# Walking through a minibinder for a Burkholderiaceae copper resistance protein

The starting design is an 84-residue minibinder with three helices and an extended N-terminal loop, set against a copper resistance protein from Burkholderiaceae. All structures and effects on binding here are estimates from a structure prediction model, not measurements.

Target sequence: MNQLNYRWYRCLAPLAAFIATVAFTSSAFAHAMPQKEVPAPTTTVAAPQQVSITFDDPLEPAFSTLTLTNAKGQRVTKNKSQVAADNHKLMTLVLPALSPGRYTAHWAAVALDGHRTHGEYSFRVK

Starting binder: QDRRYEQDDDPLFRELFQAYRLLVYALEQAARRGRPSEEDRREIRALIQSLKRVVYRYQQERFGQDDFPDQELVENILEIIAAL

Structure prediction before any mutation:
């Protein structure tokens, strides 16, 4: 039999603490919805280095995603979004250098009880 | 500007999420105890196999669909499994 990789125990420690907290206080009404988007929807901004969304409920990192497409509908990066290890309400996508134009953020959020929400919004780069 | 949500009535997704949560819980419990026992290792291996079966079924049923980001979800889960 193969032993478990010690690396997994260290990587799971923040997740384990987060799960235990939410499991103790979790509710059947946990639907994560965006509270703050950076860049904000419908704004024109200088080329950002990232897109972030703060949600009103904690996210399950393995099940939640954020992508960005350009005006032609092409995905701007193969980078995966990440849910912040020290704040599971925050999801961020690191971006390459963006050309001027309209961009659409596509988000899919899974709360800790498995409820799914999704949406999209746009901003412009000058 | 356009925000939407999807009511979660997909039984296969629920099964996938539950299988994932059971594995994470077992890994957490083993980590809390320090060195995993042989029983911990057996349970975790069984949960890994269960999750594998569900994620492959999920992937197969979703193949070719206009996906809510199912491809990245599947990739994330498979990467976690491969690292174990």
């Amino acid at each position: 039999m193969n032993q478990l990789n010690y690396r997994w125990y260290r990587c799971l420690a923040p997740l384990a603490a987060f799960i235990a907290t939410v499991a103790f206080t979790s509710s059947a009404f946990a639907h994560a919805m965006p509270q703050k988007e950076v860049p904000a929807p419908t704004t024109t901004v200088a080329a950002p280095q990232q897109v972030s969304i703060t949600f009103d409920d904690p996210l399950e990192p393995a099940f939640s995603t954020l992508t960005l497409t350009n005006a032609k509908g092409q995905r701007v990066t193969k980078n995966k979004s990440q849910v912040a290890a020290d704040n599971h309400k925050l999801m961020t996508l690191v971006l390459p250098a963006l050309s001027p134009g309209r961009y659409t953020a596509h988000w899919a959020a899974v709360a800790l009880d498995g409820h799914r929400t999704h949406g999209e919004y746009s901003f412009r780069v000058k | 500007q356009d925000r939407r949500y999807e009511q979660d009535d997909d039984p296969l997704f629920r099964e996938l999420f539950q299988a994932y949560r059971l594995l994470v819980y077992a890994l957490e419990q083993a980590a809390r105890r320090g060195r995993p026992s042989e029983e911990d290792r057996r349970e975790i291996r069984a949960l890994i196999q269960s999750l594998k079966r569900v994620v492959y079924r999920y992937q197969q049923e979703r193949f070719g669909q206009d996906d809510f980001p199912d491809q990245e979800l599947v990739e994330n889960i498979l990467e976690i499994i491969a690292a174990l």

The binder's N-terminal loop runs along a target strand, making backbone hydrogen bonds to H118 and E120, while binder E6, D8 and D10 form salt bridges with target R116. Binder F13, L16, F17 and Y20 in helix 1, with L73 and I77 in helix 3, surround target F63. Farther along, helix 1 meets the target's N-terminal segment around L12 to I19.

Mutations always refer to the binder. Each candidate is compared with the parent, the best design so far.

## E79D

E79D leaves predicted target engagement comparable to the parent's. Aspartate is shorter than glutamate but keeps the helix 3 salt bridge to target K80, so either acid appears to reach. The parent stays.

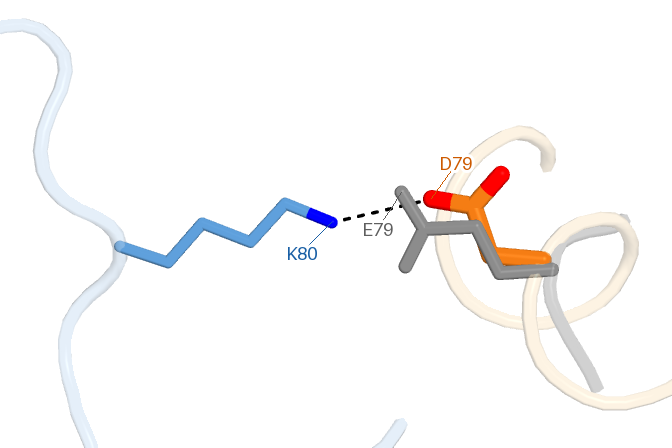
E79D beside target K80, with the old side chain gray, the new one orange and the target blue. Each close-up shows one of several predicted models, with close polar atoms joined by dashes; some don't hold up in repeat predictions, and the text doesn't count them.

## E6L

Following E6L, the modelled complex shows essentially unchanged binding. The loop glutamate pairs with target R116 and lies against H118; leucine gives up the charge but touches both. The binder moves and sheds contacts with target L12, A16 and I19. This salt bridge seems dispensable, perhaps because other acids sit nearby. The parent stays.

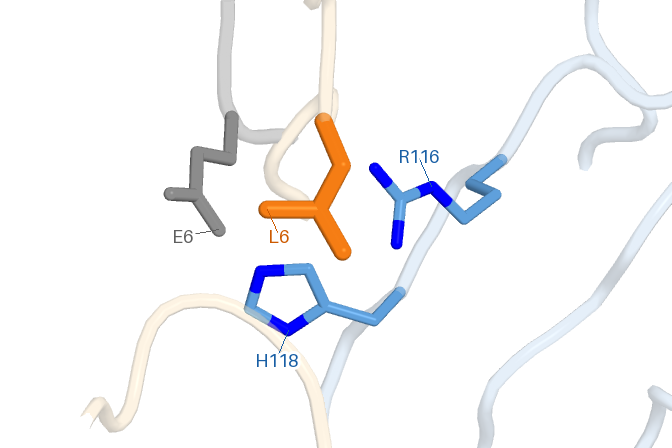
E6L with target R116 and H118.

## N76Y

The predicted effect of N76Y on binding is negative. This helix 3 asparagine hydrogen-bonds to target K80 and the backbone of target A62, whereas tyrosine only rests against A62. The binder's loop gains backbone bonds, but its D10 salt bridge and its Y20 bond to target E60 disappear. A compact polar group probably fits here better than a ring. The mutation is dropped.

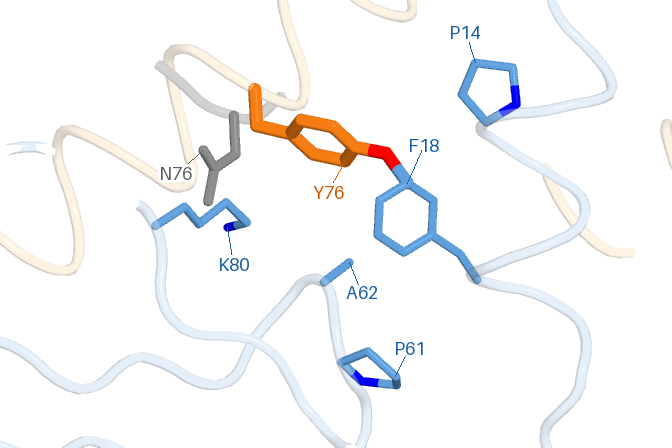
N76Y near target P61, A62 and K80.

## R14Y

From what the model says, R14Y likely has little effect on binding. The helix 1 arginine hydrogen-bonds to the backbone of target D113, and tyrosine finds no lasting partner. The binder repositions, bringing its F68 against target R75, which may offset the loss. The parent stays.

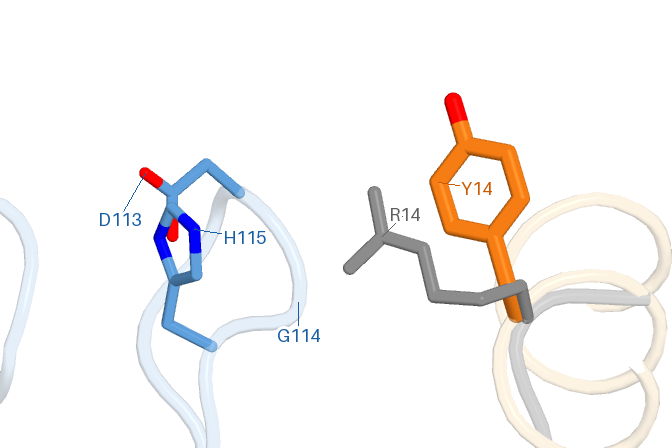
R14Y beside target D113, G114 and H115.

## Y20L/R21Y/I80E

With Y20L/R21Y/I80E, predicted engagement falls far below the parent's, and the model cannot place the binder reliably. In the parent, Y20 hydrogen-bonds to target E60 and covers A62 and F63, R21 pairs with E60, and I80 grazes A62. Both polar links to E60 are removed and a charge replaces a hydrophobic residue, but this candidate cannot separate those effects. It is discarded.

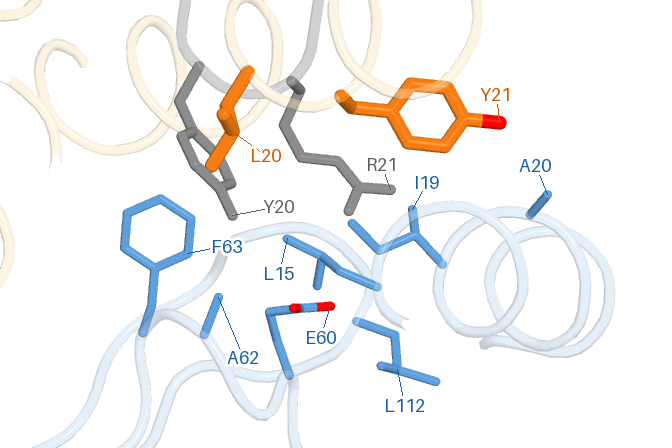
Y20L and R21Y near target I19, E60, A62 and F63.

## D2N

Following D2N, the complex shows improved predicted binding. The loop aspartate has a backbone hydrogen bond with target E120, while asparagine only brushes E120 and Y121. The binder settles differently, adding a contact from its F68 to target T65 and losing those with target L12, A16 and I19. Removing a negative charge near E120 may help, though the contacts give no clear explanation. This candidate becomes the parent.

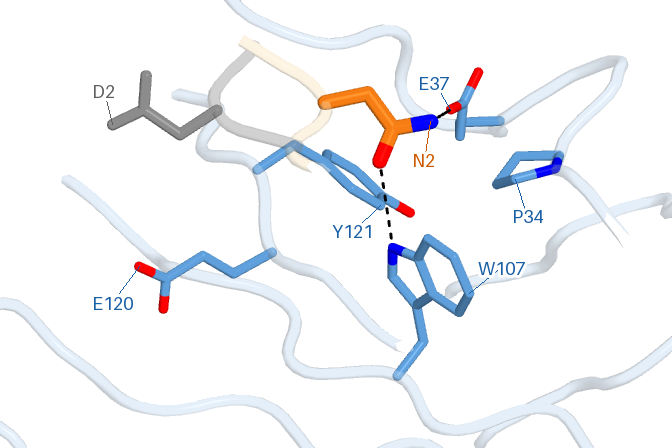
D2N with target W107, E120 and Y121.

## F17N/V24S/A83Y

The computed effect of F17N/V24S/A83Y is strongly negative, leaving no trustworthy placement. Binder F17 spans target E60, F63, V110 and the L112 to G114 turn, whereas V24 and A83 have no persistent partners in this parent. Replacing that ring with a small amide is the likeliest cause, though it is not isolated. The parent stays.

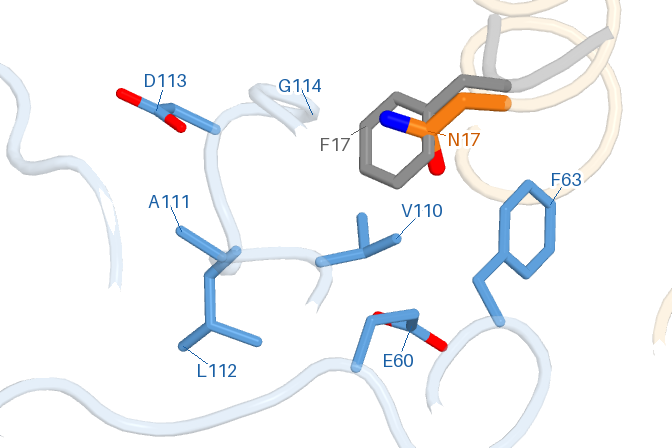
F17N among target E60, F63, V110 and residues A111 to G114.

## F17V/L73A/I80V

According to the model, F17V/L73A/I80V likely diminishes binding greatly. Valine at position 17 reaches only target F63 and G114. In helix 3, A73 still touches target F63, and position 80 trades target A62 for W8. The binder moves, losing its hold on target T65. All three side chains shrink, so together they probably underfill the hydrophobic interface. None is kept.

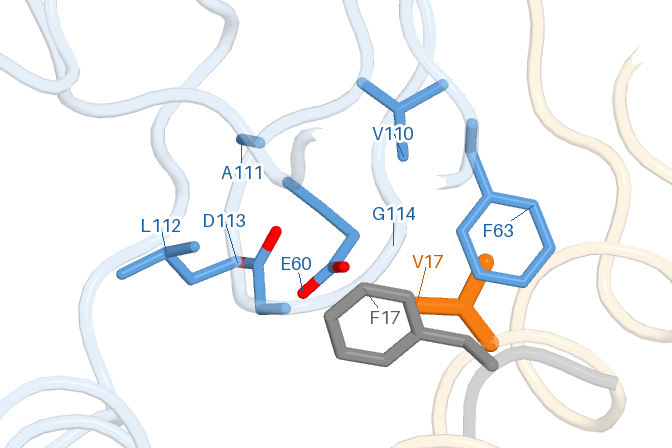
F17V with target F63, V110 and G114.

## Y20L

Y20L alone reduces predicted engagement sharply, and no dependable arrangement emerges. Leucine lacks both the hydroxyl that bonds to target E60 and the flat ring that lies over A62 and F63. Hydrophobicity by itself seems insufficient here, and this mutation could account for the earlier Y20L/R21Y/I80E result. The parent stays.

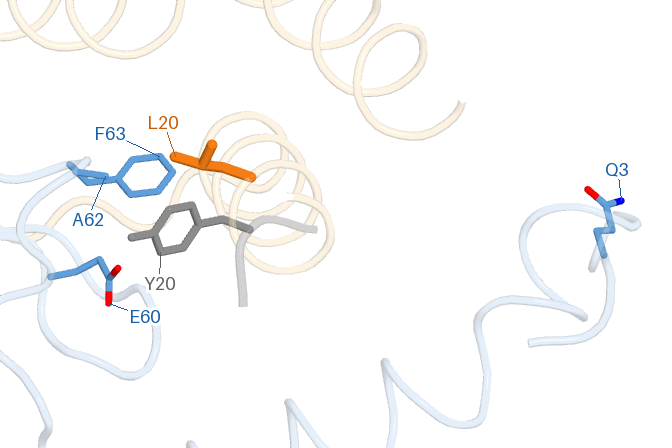
Y20L near target E60, A62 and F63.

## Q29W/E43V/L84E

Following Q29W/E43V/L84E, the modelled complex shows severely impaired binding. These positions, in helix 1, helix 2 and the C-terminus, make no stable target contact before or after. The binder moves, but the contacts do not explain the loss. The candidate is discarded.

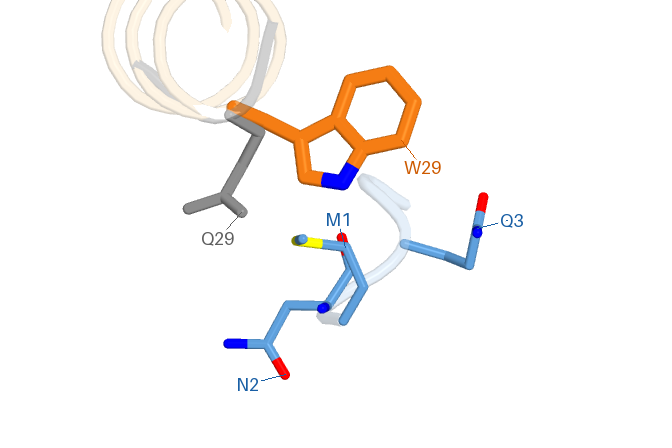
Q29W near target M1, N2 and Q3, with the old binder laid onto the new pose.

## Q18P

The predicted effect of Q18P is strongly negative, with the binder's position left uncertain. Q18 has no regular target partner, but it sits in helix 1 between F17 and Y20. Proline cannot donate a backbone hydrogen bond, so it probably distorts the helix presenting those rings. The parent stays.

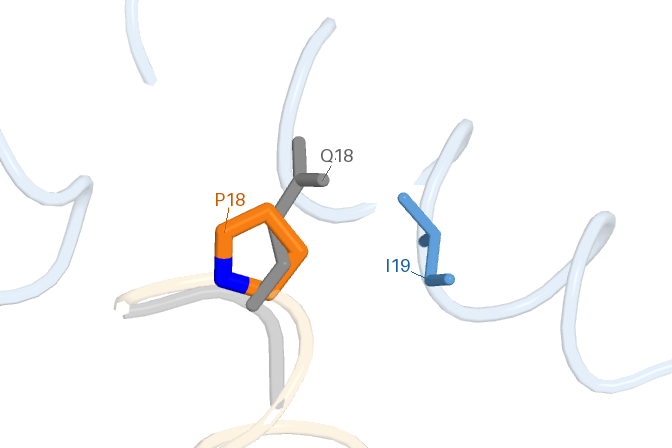
Q18P near target I19, with the variant laid onto the earlier design's pose.

## L22Y/E39S/L84A

The model suggests that L22Y/E39S/L84A likely diminishes binding. Neither the old nor the new side chains, in helix 1, helix 2 and the C-terminus, hold a target contact. The binder shifts and its F68 leaves target T65, so the harm is presumably indirect. These mutations are dropped.

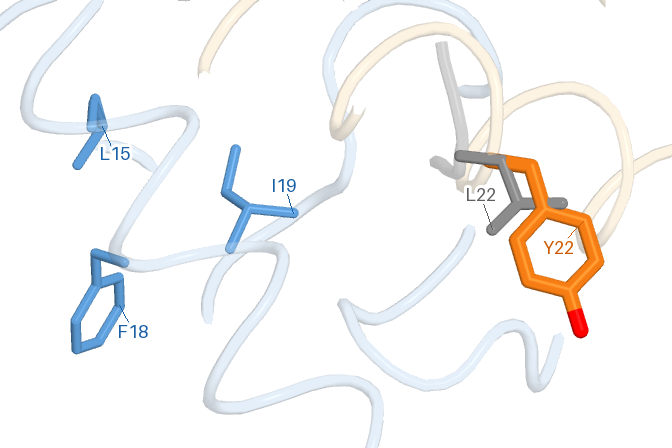
L22Y near target L15, F18 and I19.

## D10E/L22W/L27A

For D10E/L22W/L27A, predicted engagement is lower than the parent's. Binder D10 forms a salt bridge with target R116, which the longer glutamate hardly reaches; binder D70 picks up that arginine as the complex rearranges. Helix 1 positions 22 and 27 stay off the target, and binder F68 loses target T65. Aspartate may fit position 10 better, but the other mutations could be responsible. The parent stays.

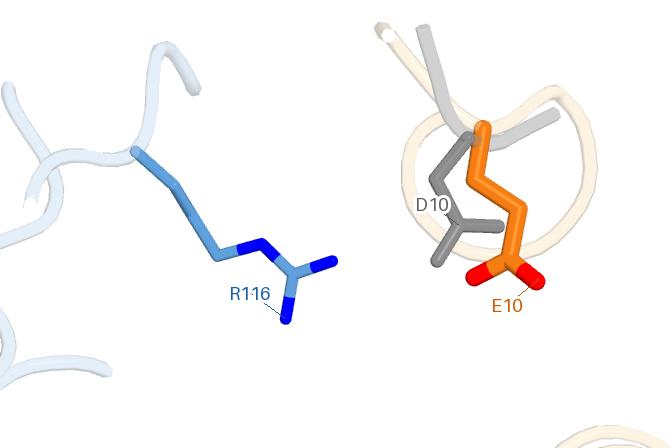
D10E beside target R116.

## R21W/E72H/L84P

Following R21W/E72H/L84P, predicted binding is heavily impaired. Binder R21 loses its salt bridge to target E60, and tryptophan only skims target I19 and L112. In helix 3, E72 touches target T65 and pairs with R75; histidine instead meets T67 and hydrogen-bonds to R75. Position 84 remains unengaged. Losing charge pairing on both helices is a plausible cause. The candidate is discarded.

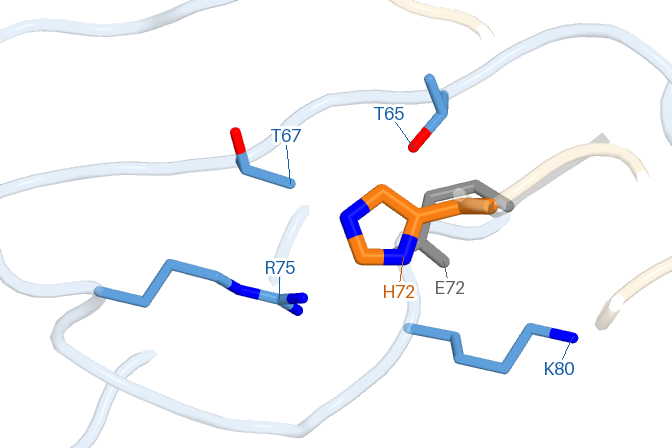
E72H with target T65, T67, R75 and K80.

## Y5S/P69N/L73M

The predicted effect of Y5S/P69N/L73M is strongly positive. In the loop, a loosely placed tyrosine gives way to a serine that hydrogen-bonds to target H118. P69 has no consistent contact in the parent, but N69 hydrogen-bonds to target T65 and T67 and to the backbone of T65 and H106, while resting against A108. M73 keeps leucine's contact with target F63.

As the binder resettles, its F68 gains target T69 and R75, and its Y20 lets go of target E60. An amide that both donates and accepts hydrogen bonds suits these threonine-bearing strands, although no mutation can be credited alone. This candidate becomes the parent.

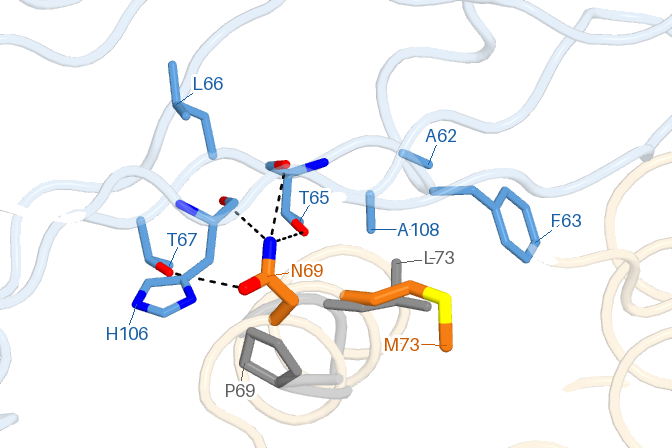
P69N and L73M with target F63, T65, T67, H106 and A108.

## R45I

From what the model says, R45I likely weakens binding. Neither residue at this helix 2 position engages the target, yet binder F68 moves from target T67, T69 and R75 to R116 and T117. The contacts do not reveal why a remote change does this. The parent stays.

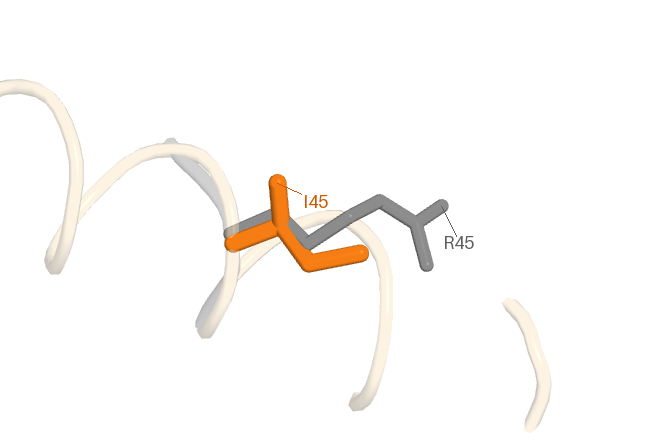
R45I, with the old binder laid onto the new pose and no target residue close enough to draw.

## What this target asks of a binder

The best design carries D2N/Y5S/P69N/L73M. It is predicted to bind far better than the start, with a confidently modelled interface.

Final binder: QNRRSEQDDDPLFRELFQAYRLLVYALEQAARRGRPSEEDRREIRALIQSLKRVVYRYQQERFGQDDFNDQEMVENILEIIAAL

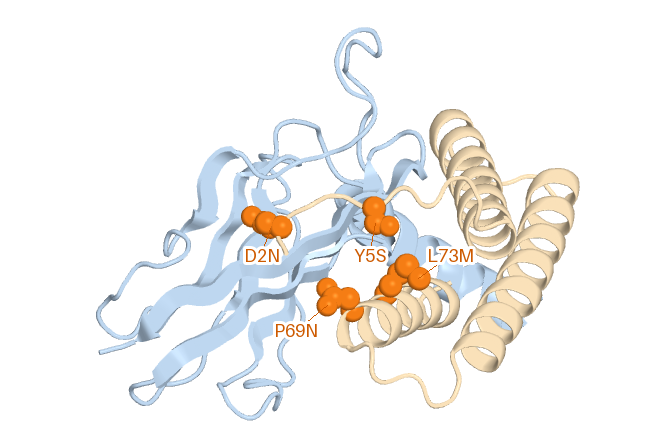
The final complex, with the target pale blue, the binder pale orange and side chains that differ from the start as orange spheres.

The predictions favor a well-filled hydrophobic cluster around target F63: aromatic binder residues F13, F17 and Y20, supported by L16, M73 and I77. Y20 has the most direct evidence, and since the final design lacks its bond to target E60, the ring probably matters more than the hydroxyl.

Around this cluster, they favor compact polar binder side chains: N69 against target T65, T67 and H106, N76 against A62 and K80, S5 against H118, and a neutral N2, which ends up bonded to W107. Binder acids meet the target's positive charges, with D10 and D70 at R116, E72 at R75, and E79 at K80, where aspartate does about as well. Binder positions 6 and 14 each tolerate the replacement tried.

The predictions argue against shrinking the central aromatics, placing a bulky ring at position 76, or putting proline in the middle of helix 1. They also warn against treating positions outside the interface as free to change, since even R45I lowers predicted binding.